# Side-chain edits in a minibinder against FliW

The target was the flagellar assembly factor FliW from Myxococcota.

Target sequence: MTMPLGIPGFVQAQEFFLLDHRPGSMFRWLQCVNLPELAFVVVDPLTAIPDYPVDLVRRSVNFLDLDPDEDMIVLAICTVPPAPEPPTLNLLAPIGIGLTSRRGAQVVLHETGFGPREEFLPPRP

Starting binder sequence: MELLRIDRPDVRIRIYIDDDGNLVGTVTAKGDYGDDDEDDLAFLGLIREALVAAAREMLRRNIEDVDFDKATVEYERDGNTQRITIVFPRRR

In silico complex, binder last:
């Protein structure tokens, strides 16, 4: 898949692939091909926030010229720190990807109240 | 055709081109990597390392003949040994 504008801070990071971590896992990998060190864990933000504004993400990536009927997925970058700290999601700047065109972009959702380091805790006792 | 071999006491990583021209990465890990969320998070680091290594070998060797969008992952468990196989199929 292609991200024509790269990601913020890495405009040359334009070719990525998306890989499931394991069957049934909520985690996926977004790996840059041309900058190997850019390997991100990503999560569907609807897993954490059922009302996450995916329609706003769709509108925010209109510049990609996705087909009107094209399915899109939304991903949030997950930071997985050393063991005692919980993982966090960047709910402020999700990634929208058109499934047919395979074009995507990371966009900032201004004024939604979501932050770049929202704690994401799997079910706990 | 083997491109990279990493051997550590409890982890083995291999990157190679198979007979069909697919780029394959394997991670073989020995230890108590269970199904609970804590073990999933620890295992993510090993997979990240293998993905970075595979991408580096692709760039170093100018491998452009694989279809990244059709990559697959297979998991196998045999007792305390887990094996992950990532296949990047040859582009048609």
């Amino acid at each position: 898949m292609t991200m024509p504008l790269g990601i913020p801070g890495f405009v040359q990071a334009q070719e990525f692939f998306l890989l499931d971590h394991r069957p049934g896992s909520m985690f996926r990998w977004l790996q840059c091909v041309n900058l190997p060190e850019l390997a991100f864990v990503v999560v569907d933000p609807l897993t954490a926030i059922p009302d996450y504004p995916v329609d706003l993400v769709r509108r925010s990536v209109n510049f990609l010229d996705l087909d009107p009927d094209e399915d899109m997925i939304v991903l949030a970058i997950c930071t997985v720190p050393p063991a005692p700290e919980p993982p966090t999601l960047n709910l402020l700047a999700p990634i929208g990807i058109g499934l047919t065109s395979r074009r995507g972009a990371q966009v900032v959702l201004h004024e939604t109240g979501f932050g770049p380091r929202e704690e994401f805790l799997p079910p706990r006792p | 055709m083997e491109l990279l071999r990493i051997d550590r006491p409890d982890v083995r990583i291999r990157i190679y081109i198979d007979d069909d021209g697919n780029l394959v990465g394997t991670v073989t890990a020995k230890g108590d990597y269970g199904d609970d969320d804590e073990d999933d998070l620890a295992f993510l680091g090993l997979i990240r390392e293998a993905l970075v290594a595979a991408a580096r070998e692709m760039l170093r060797r100018n491998i452009e003949d694989v279809d990244f969008d059709k990559a697959t992952v297979e998991y196998e468990r045999d007792g305390n040994t887990q094996r992950i196989t990532i296949v990047f199929p040859r582009r048609r």

All structures and effects reported here are computed predictions rather than measurements.

1. A55E was disfavored by the calculation. A55, in the binder's first helix, had rested against P36 of the target, and with glutamate there the model could not place the binder reliably. No new contacts could therefore be read, although a charged group is plausibly a poor neighbor for a nonpolar proline ring. The starting design remained the parent sequence.

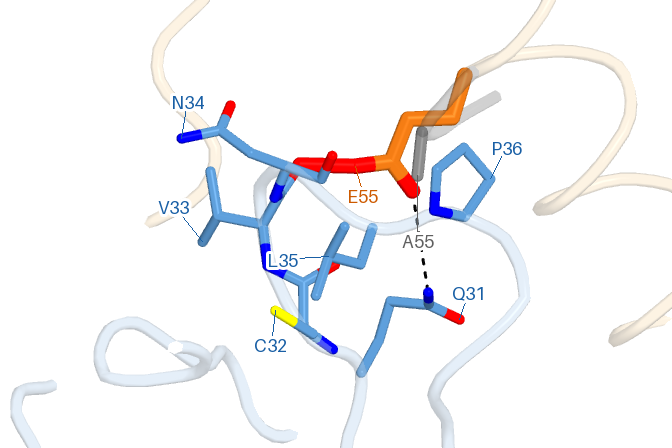
A55E beside target residues Q31 to P36, with the old side chain in gray, the new one in orange and the target's residues in blue. Here and below, any dashes link polar atoms that lie close in one sampled model; the text goes by what most predictions agree on, which may be fewer bonds.

2. F43Q strengthened predicted binding and was carried forward. The phenylalanine, also in the first helix, had made no consistent contact with the target, and the glutamine only grazed target H21 and R22. Such light contact explained little, but an amide may have suited these polar neighbors better than an aromatic ring.

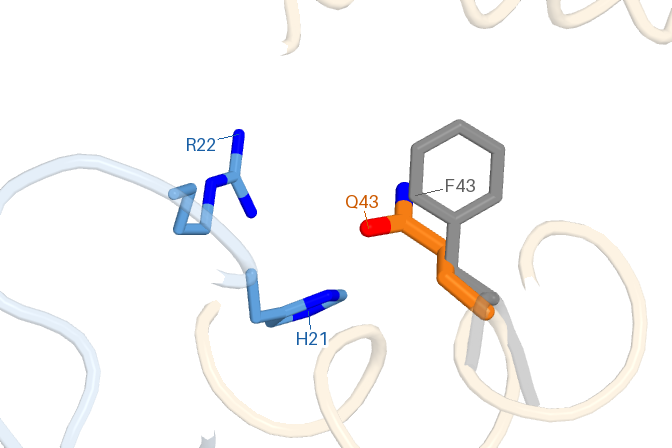
F43Q with target residues H21 and R22.

3. R48K was predicted to be damaging. From the middle of the helix, R48 had lain against target W29 and A39 and donated a hydrogen bond to the backbone of target E37. Lysine preserved the packing and the positive charge but lost the hydrogen bond, which suggested that the reach and shape of arginine's guanidinium group mattered.

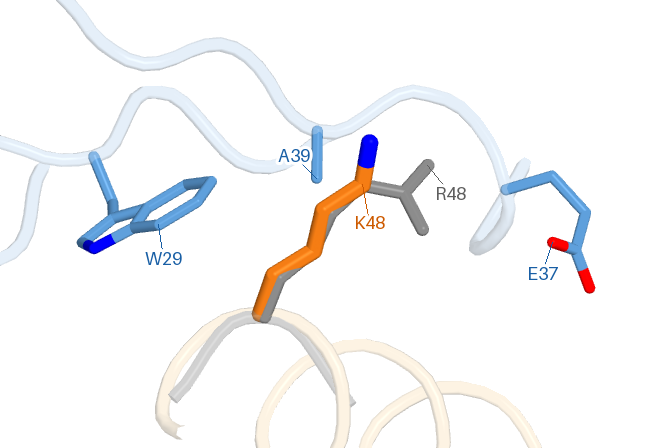
R48K with target residues W29, E37 and A39.

4. Y75A weakened predicted binding. The tyrosine, on the binder's fourth strand, had packed against target H21 and R22 and hydrogen-bonded to both the side chain and the backbone of H21. Alanine made no lasting contact, and binder R48 also drew away from target A39. Binder Q43 acquired a hydrogen bond to H21, but this apparently did not make up for the tyrosine.

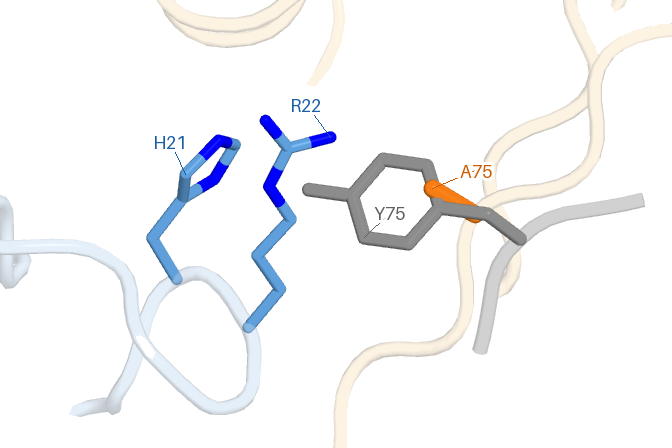
Y75A with target residues H21 and R22.

5. R48M was strongly disfavored by the calculation. No dependable binding arrangement emerged to compare with the arginine's contacts at target W29, A39 and E37. Methionine offers a long, flexible side chain but has neither a charge nor a hydrogen-bond donor, so the result was consistent with a need for arginine's polar tip.

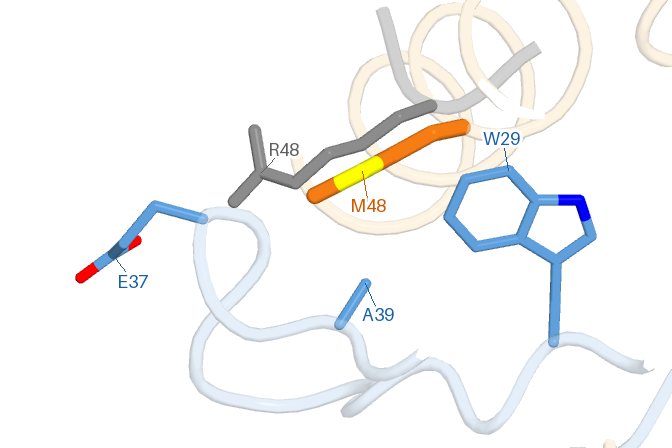
R48M with target residues W29, E37 and A39.

6. D37M was predicted to be advantageous and entered the parent sequence. Near the start of the helix, the aspartate had touched target P125, whereas methionine settled against target F27 and L121. A nonpolar side chain was probably a better match for these two hydrophobic residues. In the adjoining binder loop, D35 also gained a salt bridge to target R22.

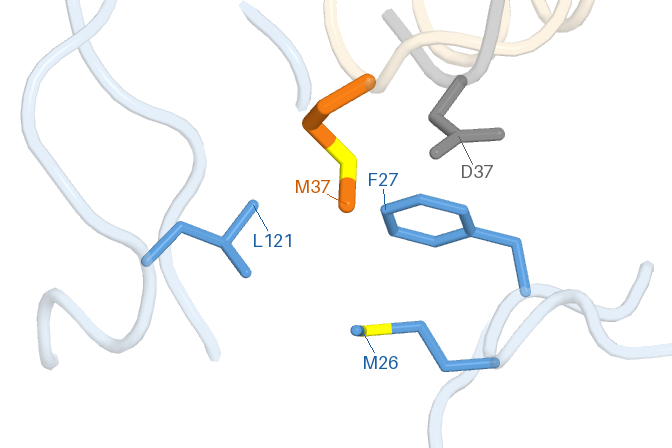
D37M with target residues M26, F27 and L121, the old binder laid onto the new pose.

7. A55I was favored by the calculation and was retained. Alanine had reached only target P36, while isoleucine also packed against target F17 and Q31. Binder R48 gained hydrogen bonds to Q31 and the backbone of P36, and binder L44 gained a backbone hydrogen bond to target W29, although some packing by binder D40, L41 and I47 was lost. Taken with trial 1, this suggested that the site had room for a larger side chain and preferred a nonpolar one.

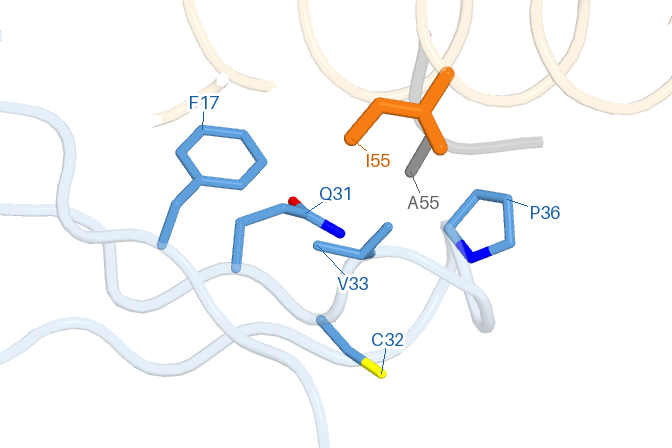
A55I with target residues F17, Q31, C32, V33 and P36.

8. R48K, tried again in the updated parent sequence, made predicted binding much weaker. By then the arginine was hydrogen-bonded to target Q31 and to the backbones of target P36 and E37, and lysine kept only the packing on W29. Binder L44 lost its backbone hydrogen bond, and binder M37 and D69 lost packing on target L121 and R102, respectively. The penalty exceeded that in trial 3, perhaps because the arginine now held more partners than a single amino group could serve.

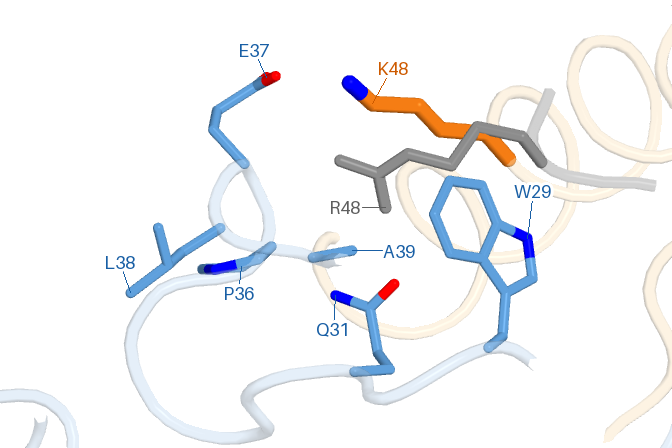
R48K with target residues W29, Q31 and P36 to A39.

9. L44F was predicted to be severely damaging. The helical leucine had sat among target H21, F27, W29 and V41, and phenylalanine touched all four and target V80 as well. However, the backbone hydrogen bond to W29 disappeared, binder R48 lost its bonds to target Q31 and P36, and binder L51 left target F17. The ring may have shifted the helix enough to cost more than the added packing returned.

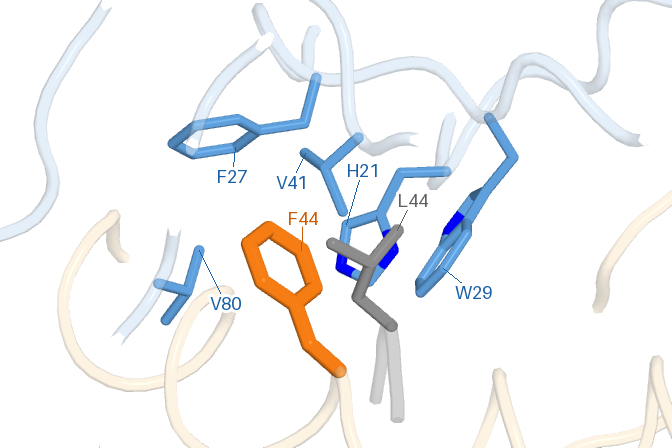
L44F with target residues H21, F27, W29, V41 and V80.

10. Y75S was disfavored by the calculation. Serine retained a hydroxyl group, yet it reproduced neither the tyrosine's hydrogen bonds to target H21 nor its packing on H21 and R22. As with alanine, the side chain was probably too short to span the gap from the strand to this target loop.

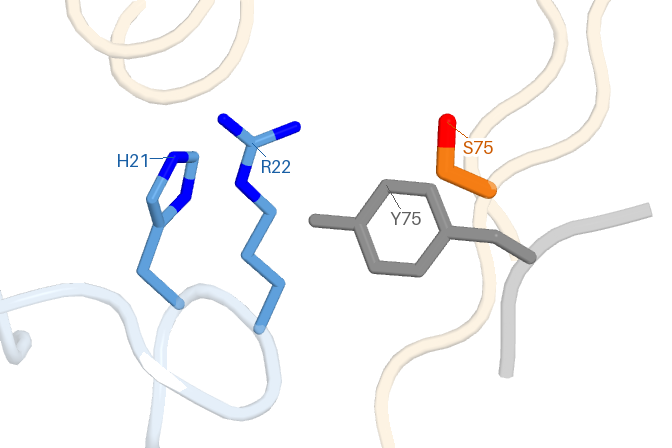
Y75S with target residues H21 and R22.

11. D40E gave weaker predicted binding. Glutamate maintained the hydrogen bonds that this helical aspartate had made to target H21 and S25, and it added packing on H21 and F27. Elsewhere, binder M37 parted from target L121, binder L44 parted from target V41, and the salt bridge between binder E38 and target R124 was lost. Holding the same partners with a longer side chain may have displaced this end of the helix.

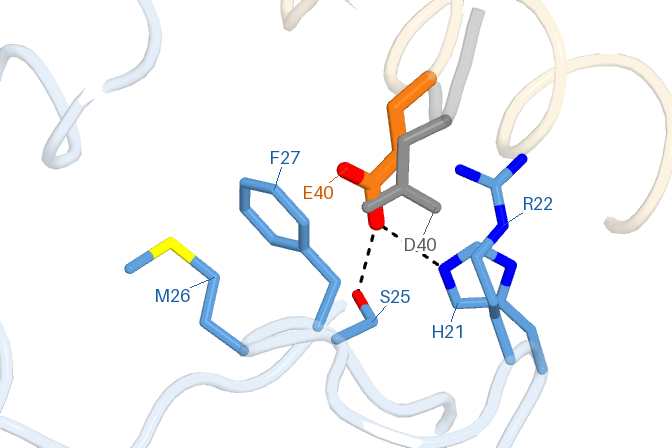
D40E with target residues H21, R22, S25, M26 and F27.

12. L44W was heavily disfavored by the calculation. Tryptophan still touched target H21, F27 and W29, but it lacked the leucine's contact with V41 and the backbone hydrogen bond to W29. Binder M37 moved from target L121 to P122, binder E38 lost its salt bridge, and binder R48 lost its bond to target Q31. Like phenylalanine, tryptophan appeared to be the wrong shape for the space that leucine filled.

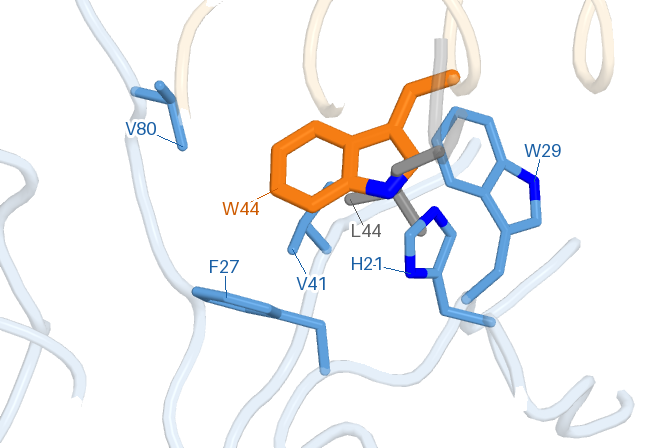
L44W with target residues H21, F27, W29, V41 and V80.

13. I47Y greatly weakened predicted binding. The helical isoleucine had packed on target L19 and H21, and tyrosine added contact with target W29 and a hydrogen bond to the backbone of target D20. These local gains came with the same move of binder M37 and the same loss of the E38 salt bridge as in trial 12. Crowding by the ring was a possible cause, but the contacts did not clearly account for so large an effect.

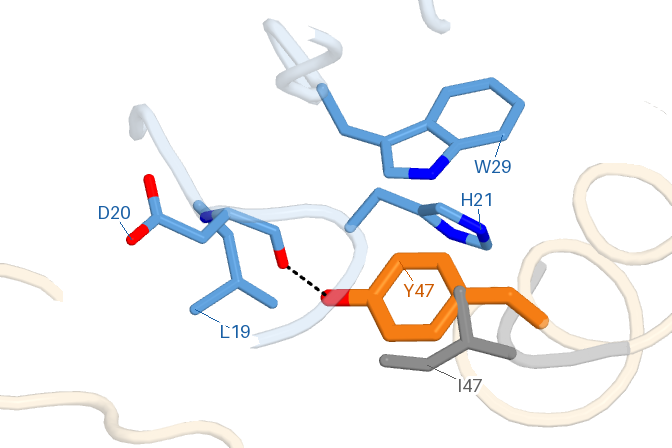
I47Y with target residues L19, D20, H21 and W29.

14. V73S was predicted to be highly damaging. On the binder's fourth strand, valine had packed against target L19 and H21. Serine kept L19 and formed a hydrogen bond to the backbone of target D20, but it gave up H21. The links from binder M37, E38 and R48 to target L121, R124 and Q31, respectively, also broke. A branched nonpolar side chain next to L19 seemed to be worth more than the new hydrogen bond.

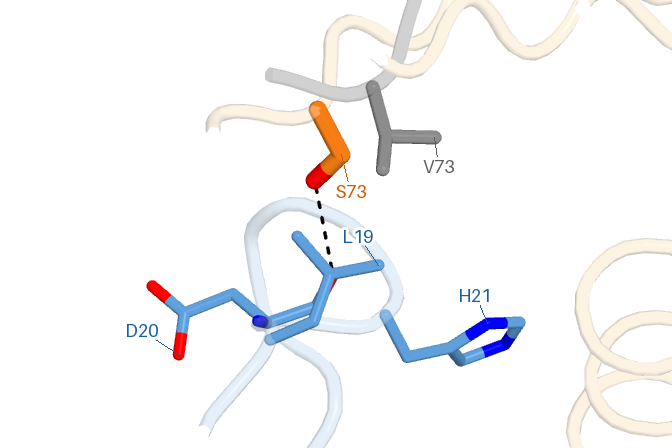
V73S with target residues L19, D20 and H21.

15. Q43F, the reversal of trial 2, made predicted binding far weaker. In the parent sequence, the glutamine had come to form a hydrogen bond with target R22, and phenylalanine could only pack against H21 and R22. The salt bridge from binder D35 to R22 was lost too, as were the hydrogen bonds from binder L44 to target W29 and from binder R48 to target Q31. Both trials thus pointed to a preference for a polar side chain beside R22.

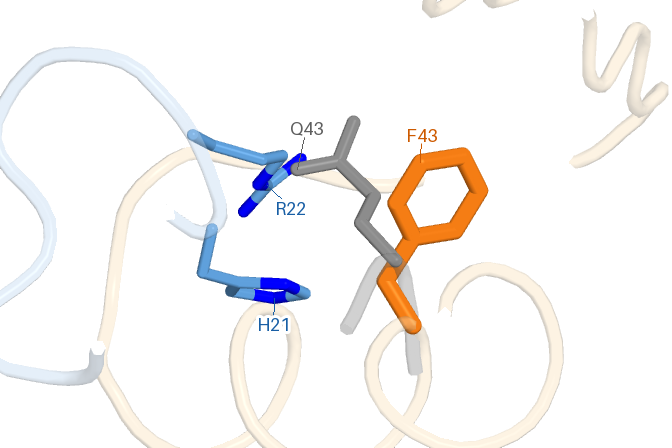
Q43F with target residues H21 and R22.

16. R56E was strongly disfavored by the calculation. Toward the far end of the helix, the arginine had packed on target P36 and E37 and formed a salt bridge with E37. Glutamate kept only the P36 contact, and binder L51, L59 and I86 each lost a packing partner. Replacing an attractive pair of charges with two neighboring acids was the likely cause.

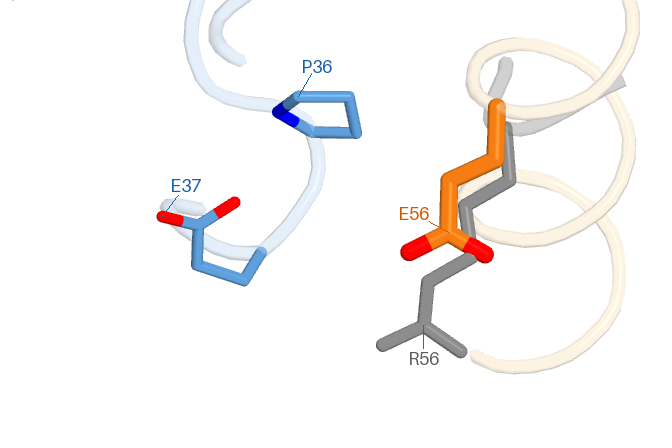
R56E with target residues P36 and E37.

17. L44I was predicted to be very damaging. Isoleucine stayed against target F27, W29 and V41 but lost H21 and the backbone hydrogen bond to W29. Binder M37, E38 and R48 again lost their links to target L121, R124 and Q31. Because isoleucine is the same size as leucine and differs in where it branches, the three substitutions at this position together implied a requirement for shape.

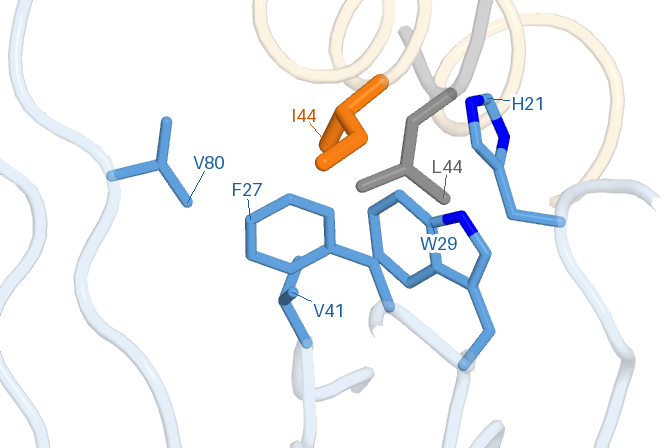
L44I with target residues H21, F27, W29, V41 and V80.

18. V52R gave stronger predicted binding and was kept. The helical valine had touched only target P36, and arginine preserved that contact while packing on target E37 and forming a salt bridge with it. Binder R56 gave up its packing on E37 but retained its own salt bridge, and binder D69 lost packing on target R102. A second positive charge beside E37 probably supplied the gain, in agreement with trial 16.

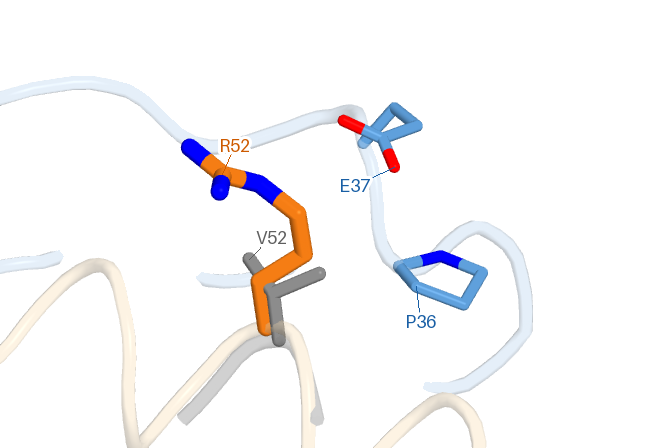
V52R with target residues P36 and E37.

The best design carried D37M+F43Q+V52R+A55I. Its predicted binding was much stronger than that of the starting design, and its interface was modelled with confidence.

Final binder sequence: MELLRIDRPDVRIRIYIDDDGNLVGTVTAKGDYGDDMEDDLAQLGLIREALRAAIREMLRRNIEDVDFDKATVEYERDGNTQRITIVFPRRR

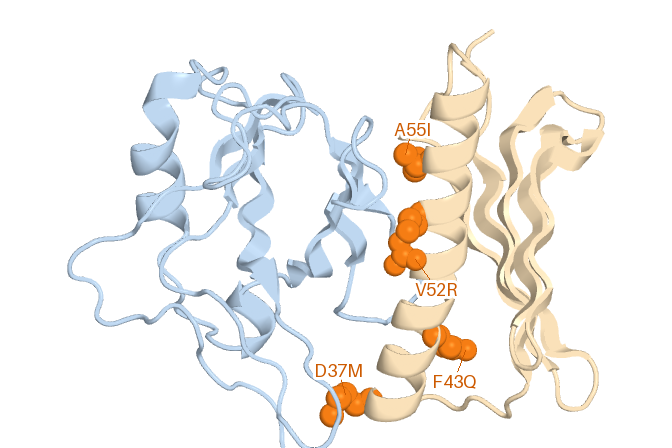
The final complex, with the target in pale blue, the binder in pale orange and the side chains that differ from the start as orange spheres.

The predictions favored a binder whose helix laid closely fitting nonpolar side chains across the target's strands and adjoining loops. Binder position 44 called for leucine against target F27, W29 and V41, position 55 for isoleucine against target F17, Q31 and P36, and position 37 for methionine near target L121. Binder I47 and V73 were preferred beside target L19 and H21. Binder L41, L51, L59, F68, I86 and F88 added to the packing but were not tested.

Around this core, the calculation favored polar groups of the proper length and charge. These were arginine at binder position 48 for target Q31 and the P36 and E37 backbone, and arginines at 52 and 56 for the E37 side chain. The target loop from H21 to S25 was best served by binder D40, Q43 and Y75.

The predictions argued against aromatic rings at binder positions 43, 44 and 47, acids at 55 and 56, and small side chains at 73 and 75. Even the conservative edits R48K, D40E and L44I were disfavored, and new local contacts were often no advantage when established ones elsewhere were lost.